Side-chain edits to a minibinder against a DUF1400 domain

The binder covers a mostly helical surface of a DUF1400 domain-containing protein from Cyanophyceae, where leucines and phenylalanines form a hydrophobic patch bordered by charged and polar side chains. The binder itself has 63 residues in three helices. Every structure here is computed rather than measured, as is every gain, loss or lack of change.

Target sequence: MRLFSLLLRYGFASWVSAAIVFSSTSVFAAERVVLKYRAFRESIAIEDLTKFARTGEMSPDLRVNLALARQDPQTIRQSLTNTVTVDPILLDRFLNNALGELLLDEIGKTIHPPSRQANRQALRAAITLSARDRQLSLLEILQNYPTTDVEVEGDRLEAVYSQLRRLEGTLKNFLK

Starting binder sequence: MSEFEKLMSEAMSMEDLEVFLEYAEEYLKSKDISPEIREAVEDFAENIKNEIEIKEREAKLLQ

This is the structural model for those sequences.
């Protein structure tokens, strides 16, 4: 049987779709980020991150958590708010293909549900929703993540932004 | 491999191709993938390697 025949029958997209988005009771959006950073592991309300990104103001909990993690608030704010520009239609095609699925798996090493189940599907949904206005940021991906808690491996945050910048460049080159 | 994947690979920079090859090779280290999916990812990785070779050859011709 030819490889293309086999791919059509099982399909990368069909295989991924069979990985069920599950028992999540979230209507739409994460409520908390569990930040994991070396030995540090703390829950941070998405509402607090959103206010911090928008205004620079930290809630008391966020201020304590960043201080305990010895994180510079301005560095964290930049990581949340740095954007890439993507064409939503082309992005959707990319994320539903083998190249995009490999990228989703790599981002999923950093951003994932606590269960680590259906990482690829959850990320695809979050990224697709976040890119509706042609802008994509880490904060938007977290805000639109389809589980109540979303875990973030803090020491890999720069890798996520680099991966988003790579996606932006790849899609822009395709359109040239 | 789909026509979209071929066209996208052709549009990628050398650096991007190398990164995606690394992603594919890391994926293939998993022991829990079906033979059908493993073969598909291996074919995709081979396509990326071929595209890298083409871009290297093209770069040499421009020297």
């Amino acid at each position: 049987m030819r490889l293309f025949s086999l791919l059509l029958r099982y399909g990368f997209a069909s295989w991924v779709s069979a990985a069920i988005v599950f028992s999540s009771t979230s209507v739409f959006a994460a409520e908390r980020v569990v930040l994991k950073y070396r030995a540090f592991r703390e829950s941070i309300a998405i509402e607090d991150l959103t206010k911090f990104a928008r205004t620079g103001e930290m809630s008391p909990d966020l201020r304590v958590n960043l201080a305990l993690a010895r994180q510079d608030p301005q560095t964290i704010r930049q990581s949340l708010t740095n954007t890439v520009t993507v064409d939503p239609i082309l992005l959707d095609r990319f994320l539903n293909n083998a190249l995009g699925e490999l990228l989703l798996d790599e981002i999923g090493k950093t951003i994932h549900p606590p269960s680590r189940q259906a990482n690829r599907q959850a990320l695809r949904a979050a990224i697709t929703l976040s890119a509706r206005d042609r802008q994509l940021s880490l904060l938007e991906i977290l805000q639109n993540y389809p589980t109540t808690d979303v875990e973030v491996e803090g020491d890999r945050l720069e890798a996520v932004y680099s991966q988003l910048r790579r996606l932006e460049g790849t899609l822009k080159n395709f359109l040239k | 491999m789909s026509e979209f994947e071929k066209l996208m690979s052709e549009a990628m920079s050398m650096e991007d191709l190398e990164v995606f090859l690394e992603y594919a090779e890391e994926y293939l280290k998993s022991k829990d993938i079906s033979p059908e999916i493993r073969e598909a990812v291996e074919d995709f990785a081979e396509n990326i390697k071929n595209e890298i070779e083409i871009k290297e050859r093209e770069a040499k011709l421009l020297q």

At the start, the binder's first helix lies against target F94, N97 and F174. Its second helix sets F20 against target F94, L99, L103 and R166, while binder E15 and D16 form salt bridges with that arginine. The third helix contributes F44.

Step 1 is Y23N, replacing a tyrosine in the binder's second helix that rests against target E106. The substitution reduces predicted affinity, and the starting design remains the running best. The variant cannot be placed reliably on the target, so its contacts are unknown. Asparagine is probably too short and polar to cover the surface that the ring does.

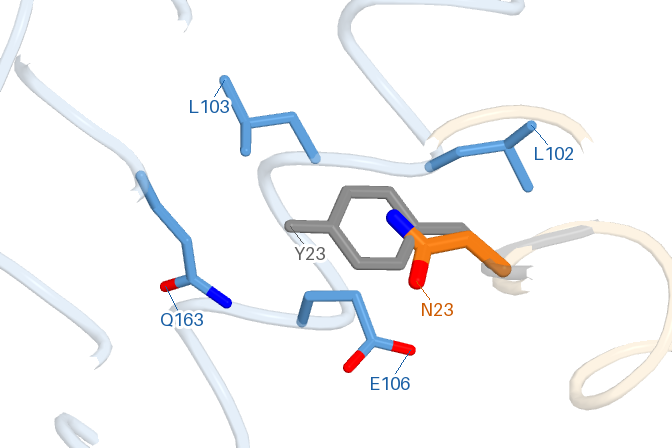
Y23N laid onto the earlier design's pose near target L102, L103, E106 and Q163, with the old side chain gray, the new one orange and target residues blue. Throughout, dashed lines are the polar contacts of just the one model drawn; the text counts only contacts that most of the models share.

Step 2 is L7E, at a first-helix leucine that lies against target F174. Judged against the running best, the variant's modelled hold on the target is firmer, and the edit is carried forward. The glutamate only grazes F174, so the contacts do not explain the gain. A charged group may simply suit this edge of the interface, where it can reach water.

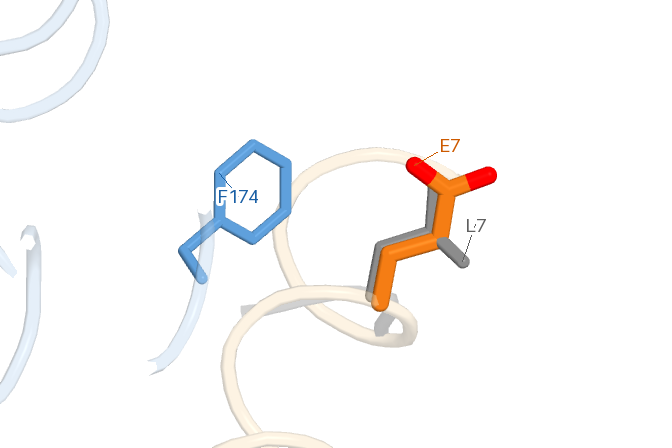
L7E beside target F174.

Step 3 is V19M, changing a second-helix valine that leans on target R166. Should the binder carry this edit, its affinity is expected to fall, so valine stays. No dependable bound arrangement emerges. A longer, more flexible side chain may crowd the arginine where it meets the binder's acidic residues.

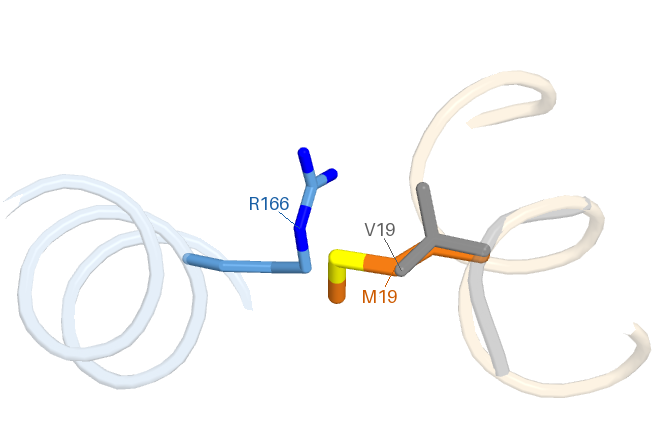
V19M laid onto the earlier design's pose, with target R166.

Step 4 is M12T, in the loop after the binder's first helix, where methionine touches target L99 and T170. The substitution sharply reduces computed affinity and is dropped. The variant's position on the target is uncertain. Threonine likely lacks the nonpolar reach to span those two residues.

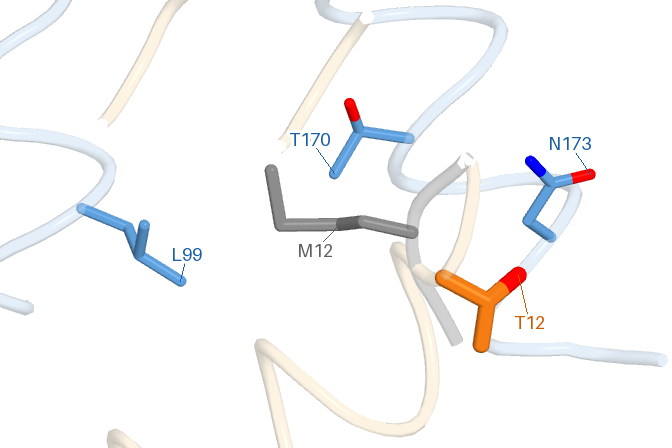
M12T laid onto the earlier design's pose, with target L99, T170 and N173.

Step 5 is I37R, at a third-helix isoleucine with no lasting target contact. The variant's predicted hold is firmer, and it becomes the running best. The arginine sits close to target R120, a pairing of like charges that would ordinarily be unfavorable. Elsewhere, binder E15 gains a salt bridge to target R166 and binder M12 loses contact with target L99. The salt bridge may help, but the contacts at position 37 itself do not account for the result.

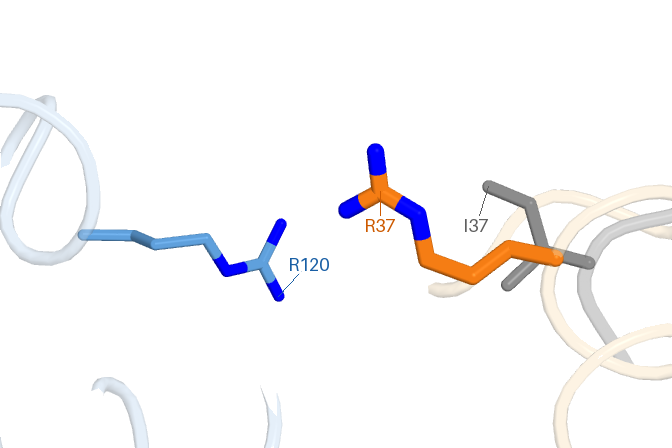
I37R with target R120.

Step 6 is F4P, replacing a first-helix ring nestled among target L90, R93, F94, N97 and F174. Should the binder carry proline here, its affinity is predicted to fall steeply, so phenylalanine is retained. The variant has no trustworthy placement. The likely cost is the loss of a large hydrophobic anchor, and proline, which lacks a backbone amide hydrogen, may also disturb the helix.

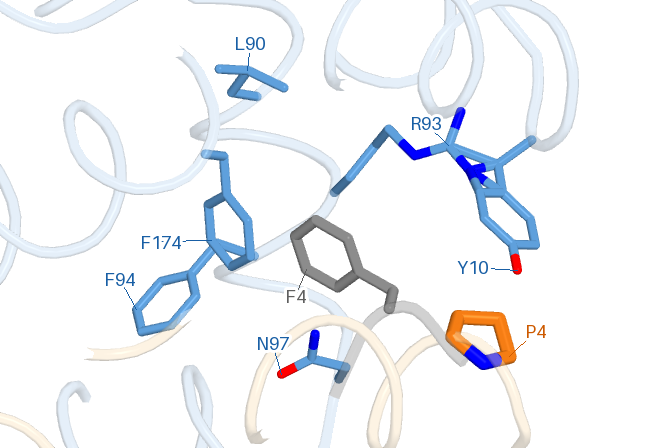
F4P with target L90, R93, F94, N97 and F174 among the residues drawn.

Step 7 is A11L, enlarging a first-helix alanine that contacts target F174. The substitution lowers modelled affinity and is set aside. Leucine still meets F174, but binder E7 loses its contact with that ring and binder E5 loses a hydrogen bond to target N97. The extra bulk seems to shift the helix.

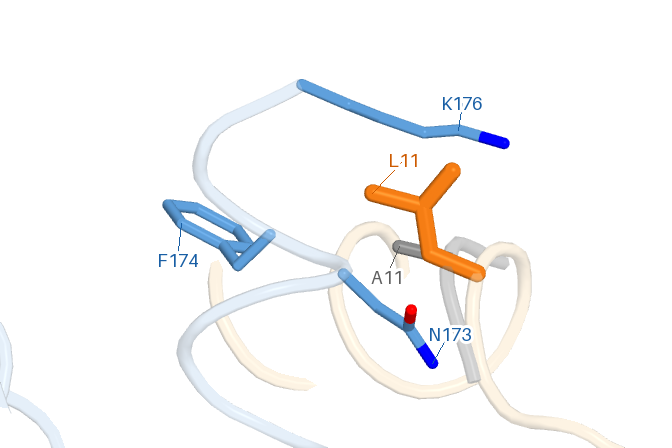
A11L near target N173, F174 and K176.

Step 8 is S9I, at a first-helix serine that makes no consistent contact with the target. Judged against the running best, the computed hold is firmer, and the edit is kept. Isoleucine just brushes target L99. Binder M8 gains contact with target F94 and binder M12 with target T170, while binder E5 loses its hydrogen bond to the backbone of target A98. The benefit may come more from how the neighbors settle than from the isoleucine's own contact.

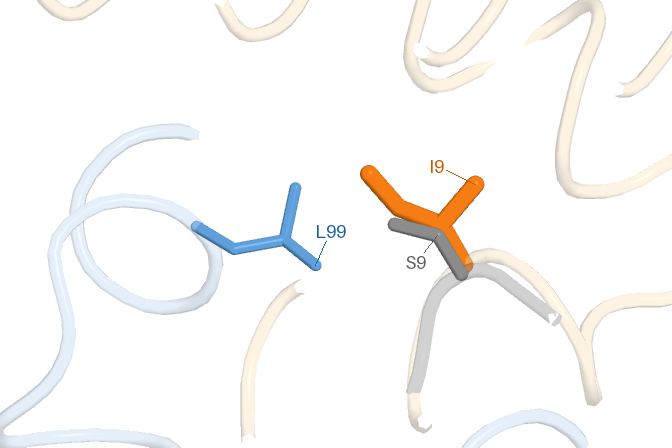
S9I beside target L99.

Step 9 is Y27A, removing a second-helix ring that lies on target L102. With this edit, affinity is expected to rise, and the variant becomes the running best. Alanine scarcely reaches L102, but binder R37 now forms a salt bridge with target D105. Removing the ring plausibly makes room for that charge pair.

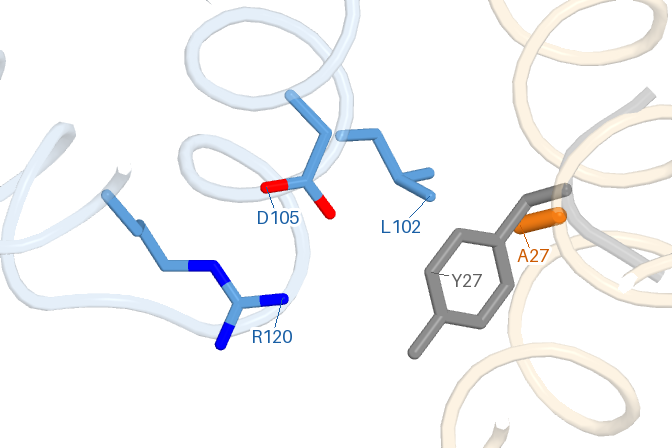
Y27A with target L102, D105 and R120.

Step 10 is V19W, again at the valine next to target R166. The substitution greatly reduces predicted affinity and is not kept. Tryptophan contacts R166, but binder F20 no longer does. Together with the methionine result, this suggests that larger side chains at position 19 upset the packing around the arginine.

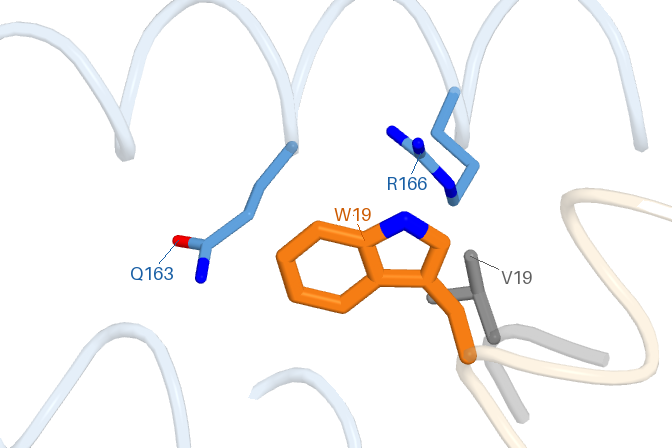
V19W near target Q163 and R166.

Step 11 is A27F, at the alanine that lightly touches target L102. The variant's modelled hold is looser than that of the running best, so alanine remains. Phenylalanine restores close contact with L102, and binder M8 picks up target L99, so lost contacts are not the explanation. Both rings tried here fare worse than alanine, perhaps because they constrain binder R37 near target D105.

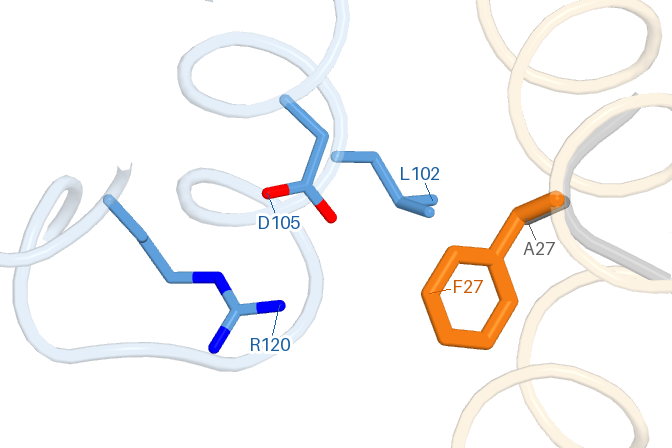
A27F with target L102, D105 and R120.

Step 12 is F44Y, adding a hydroxyl to a third-helix ring that sits against target A98 and L99. Should the binder carry it, computed affinity will fall, and the running best is unchanged. Tyrosine keeps both contacts, and binder M8 gains one with target L99. The contacts leave the loss unexplained, though a hydroxyl may be costly in such nonpolar surroundings.

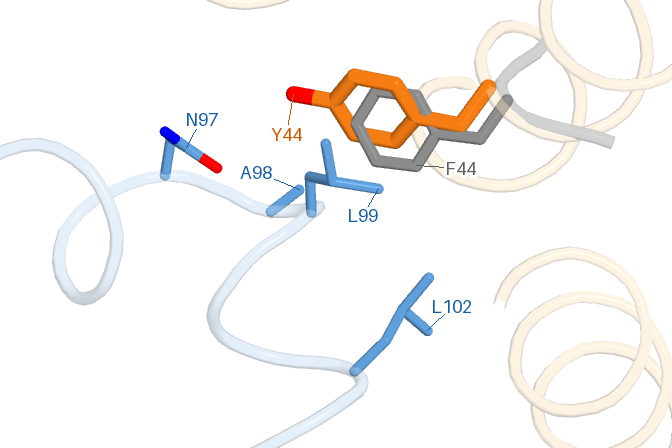
F44Y beside target N97, A98, L99 and L102.

Step 13 is F44I, exchanging the same ring on target A98 and L99 for a branched aliphatic side chain. The substitution enhances predicted affinity and is carried forward. Isoleucine touches both residues, and binder E5 gains hydrogen bonds to their backbone. A smaller nonpolar group probably allows a closer fit than either phenylalanine or tyrosine.

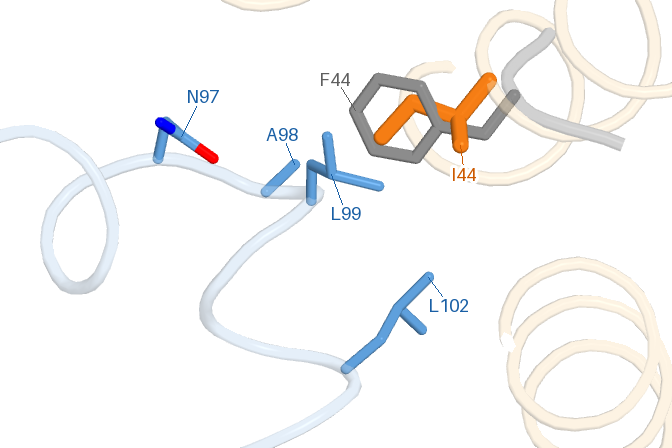
F44I beside target N97, A98, L99 and L102.

Step 14 is E5S, shortening the first-helix glutamate that makes those backbone hydrogen bonds and rests on target N97. The variant's computed hold is neither firmer nor looser, and glutamate stays. Serine hydrogen-bonds to target N97, as does binder S2, so one set of polar contacts appears to make up for the other.

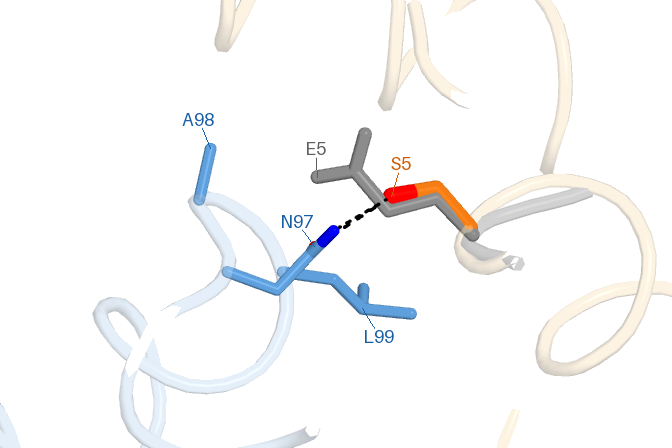
E5S with target N97, A98 and L99.

Step 15 is S13T, at a binder loop serine that only skims target N173. With this edit, affinity is expected to hold steady, and serine is retained. Threonine makes the same marginal contact, which suggests that its added methyl group has little to engage.

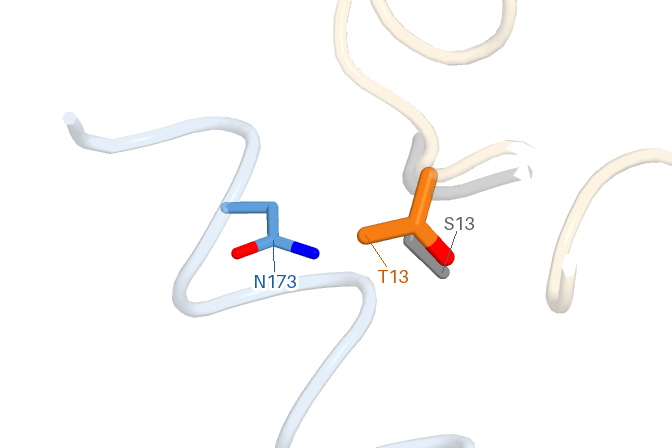
S13T near target N173.

Step 16 is M8V, at a first-helix methionine in contact with target F94, T170 and F174. The substitution is neutral with respect to predicted affinity, and methionine stays. Valine keeps F94 and F174 and trades T170 for target L99. Binder E5 and I9 also settle against L99, and binder S2 hydrogen-bonds to target N97, which may offset the shorter reach.

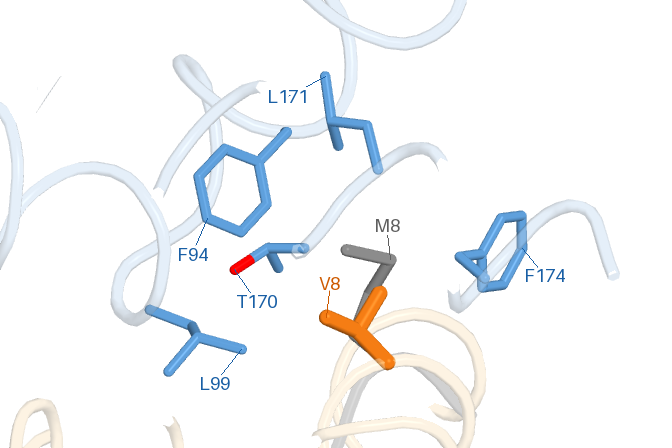
M8V among target F94, L99, T170, L171 and F174.

The best design overall is the one from step 13, carrying L7E, S9I, Y27A, I37R and F44I. It is predicted to bind far better than the start, and its interface is modelled with confidence.

Final binder sequence: MSEFEKEMIEAMSMEDLEVFLEYAEEALKSKDISPERREAVEDIAENIKNEIEIKEREAKLLQ

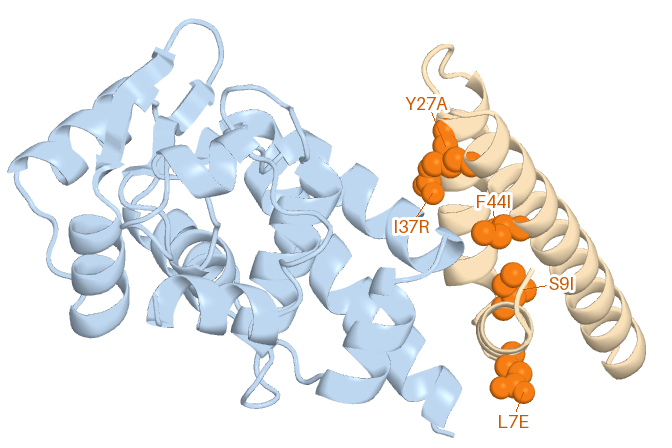
The final complex, with the target pale blue, the binder pale orange and the side chains that differ from the start as orange spheres.

The predictions favor a binder that covers the target's hydrophobic patch with a large ring at position 4 and a long nonpolar side chain at 12. Binder F20 also lies on this patch, though no edit tests it. Position 8 accepts methionine or valine, tyrosine is preferred to asparagine at 23, and isoleucine suits position 44 better than either ring tried. Isoleucine is also favored over serine at 9, beside target L99.

Around the patch, the favored design is polar. Binder E15 and D16, both untested, pair with target R166, and binder R37 pairs with target E101 and D105 despite the nearby target R120. Glutamate does better than leucine at binder position 7, and either glutamate or serine supplies hydrogen bonds at 5. The predictions argue against proline at 4, threonine at 12 and added bulk at 11, 19 or 27, where alanine, valine and alanine respectively do better even though the larger side chains can touch the target.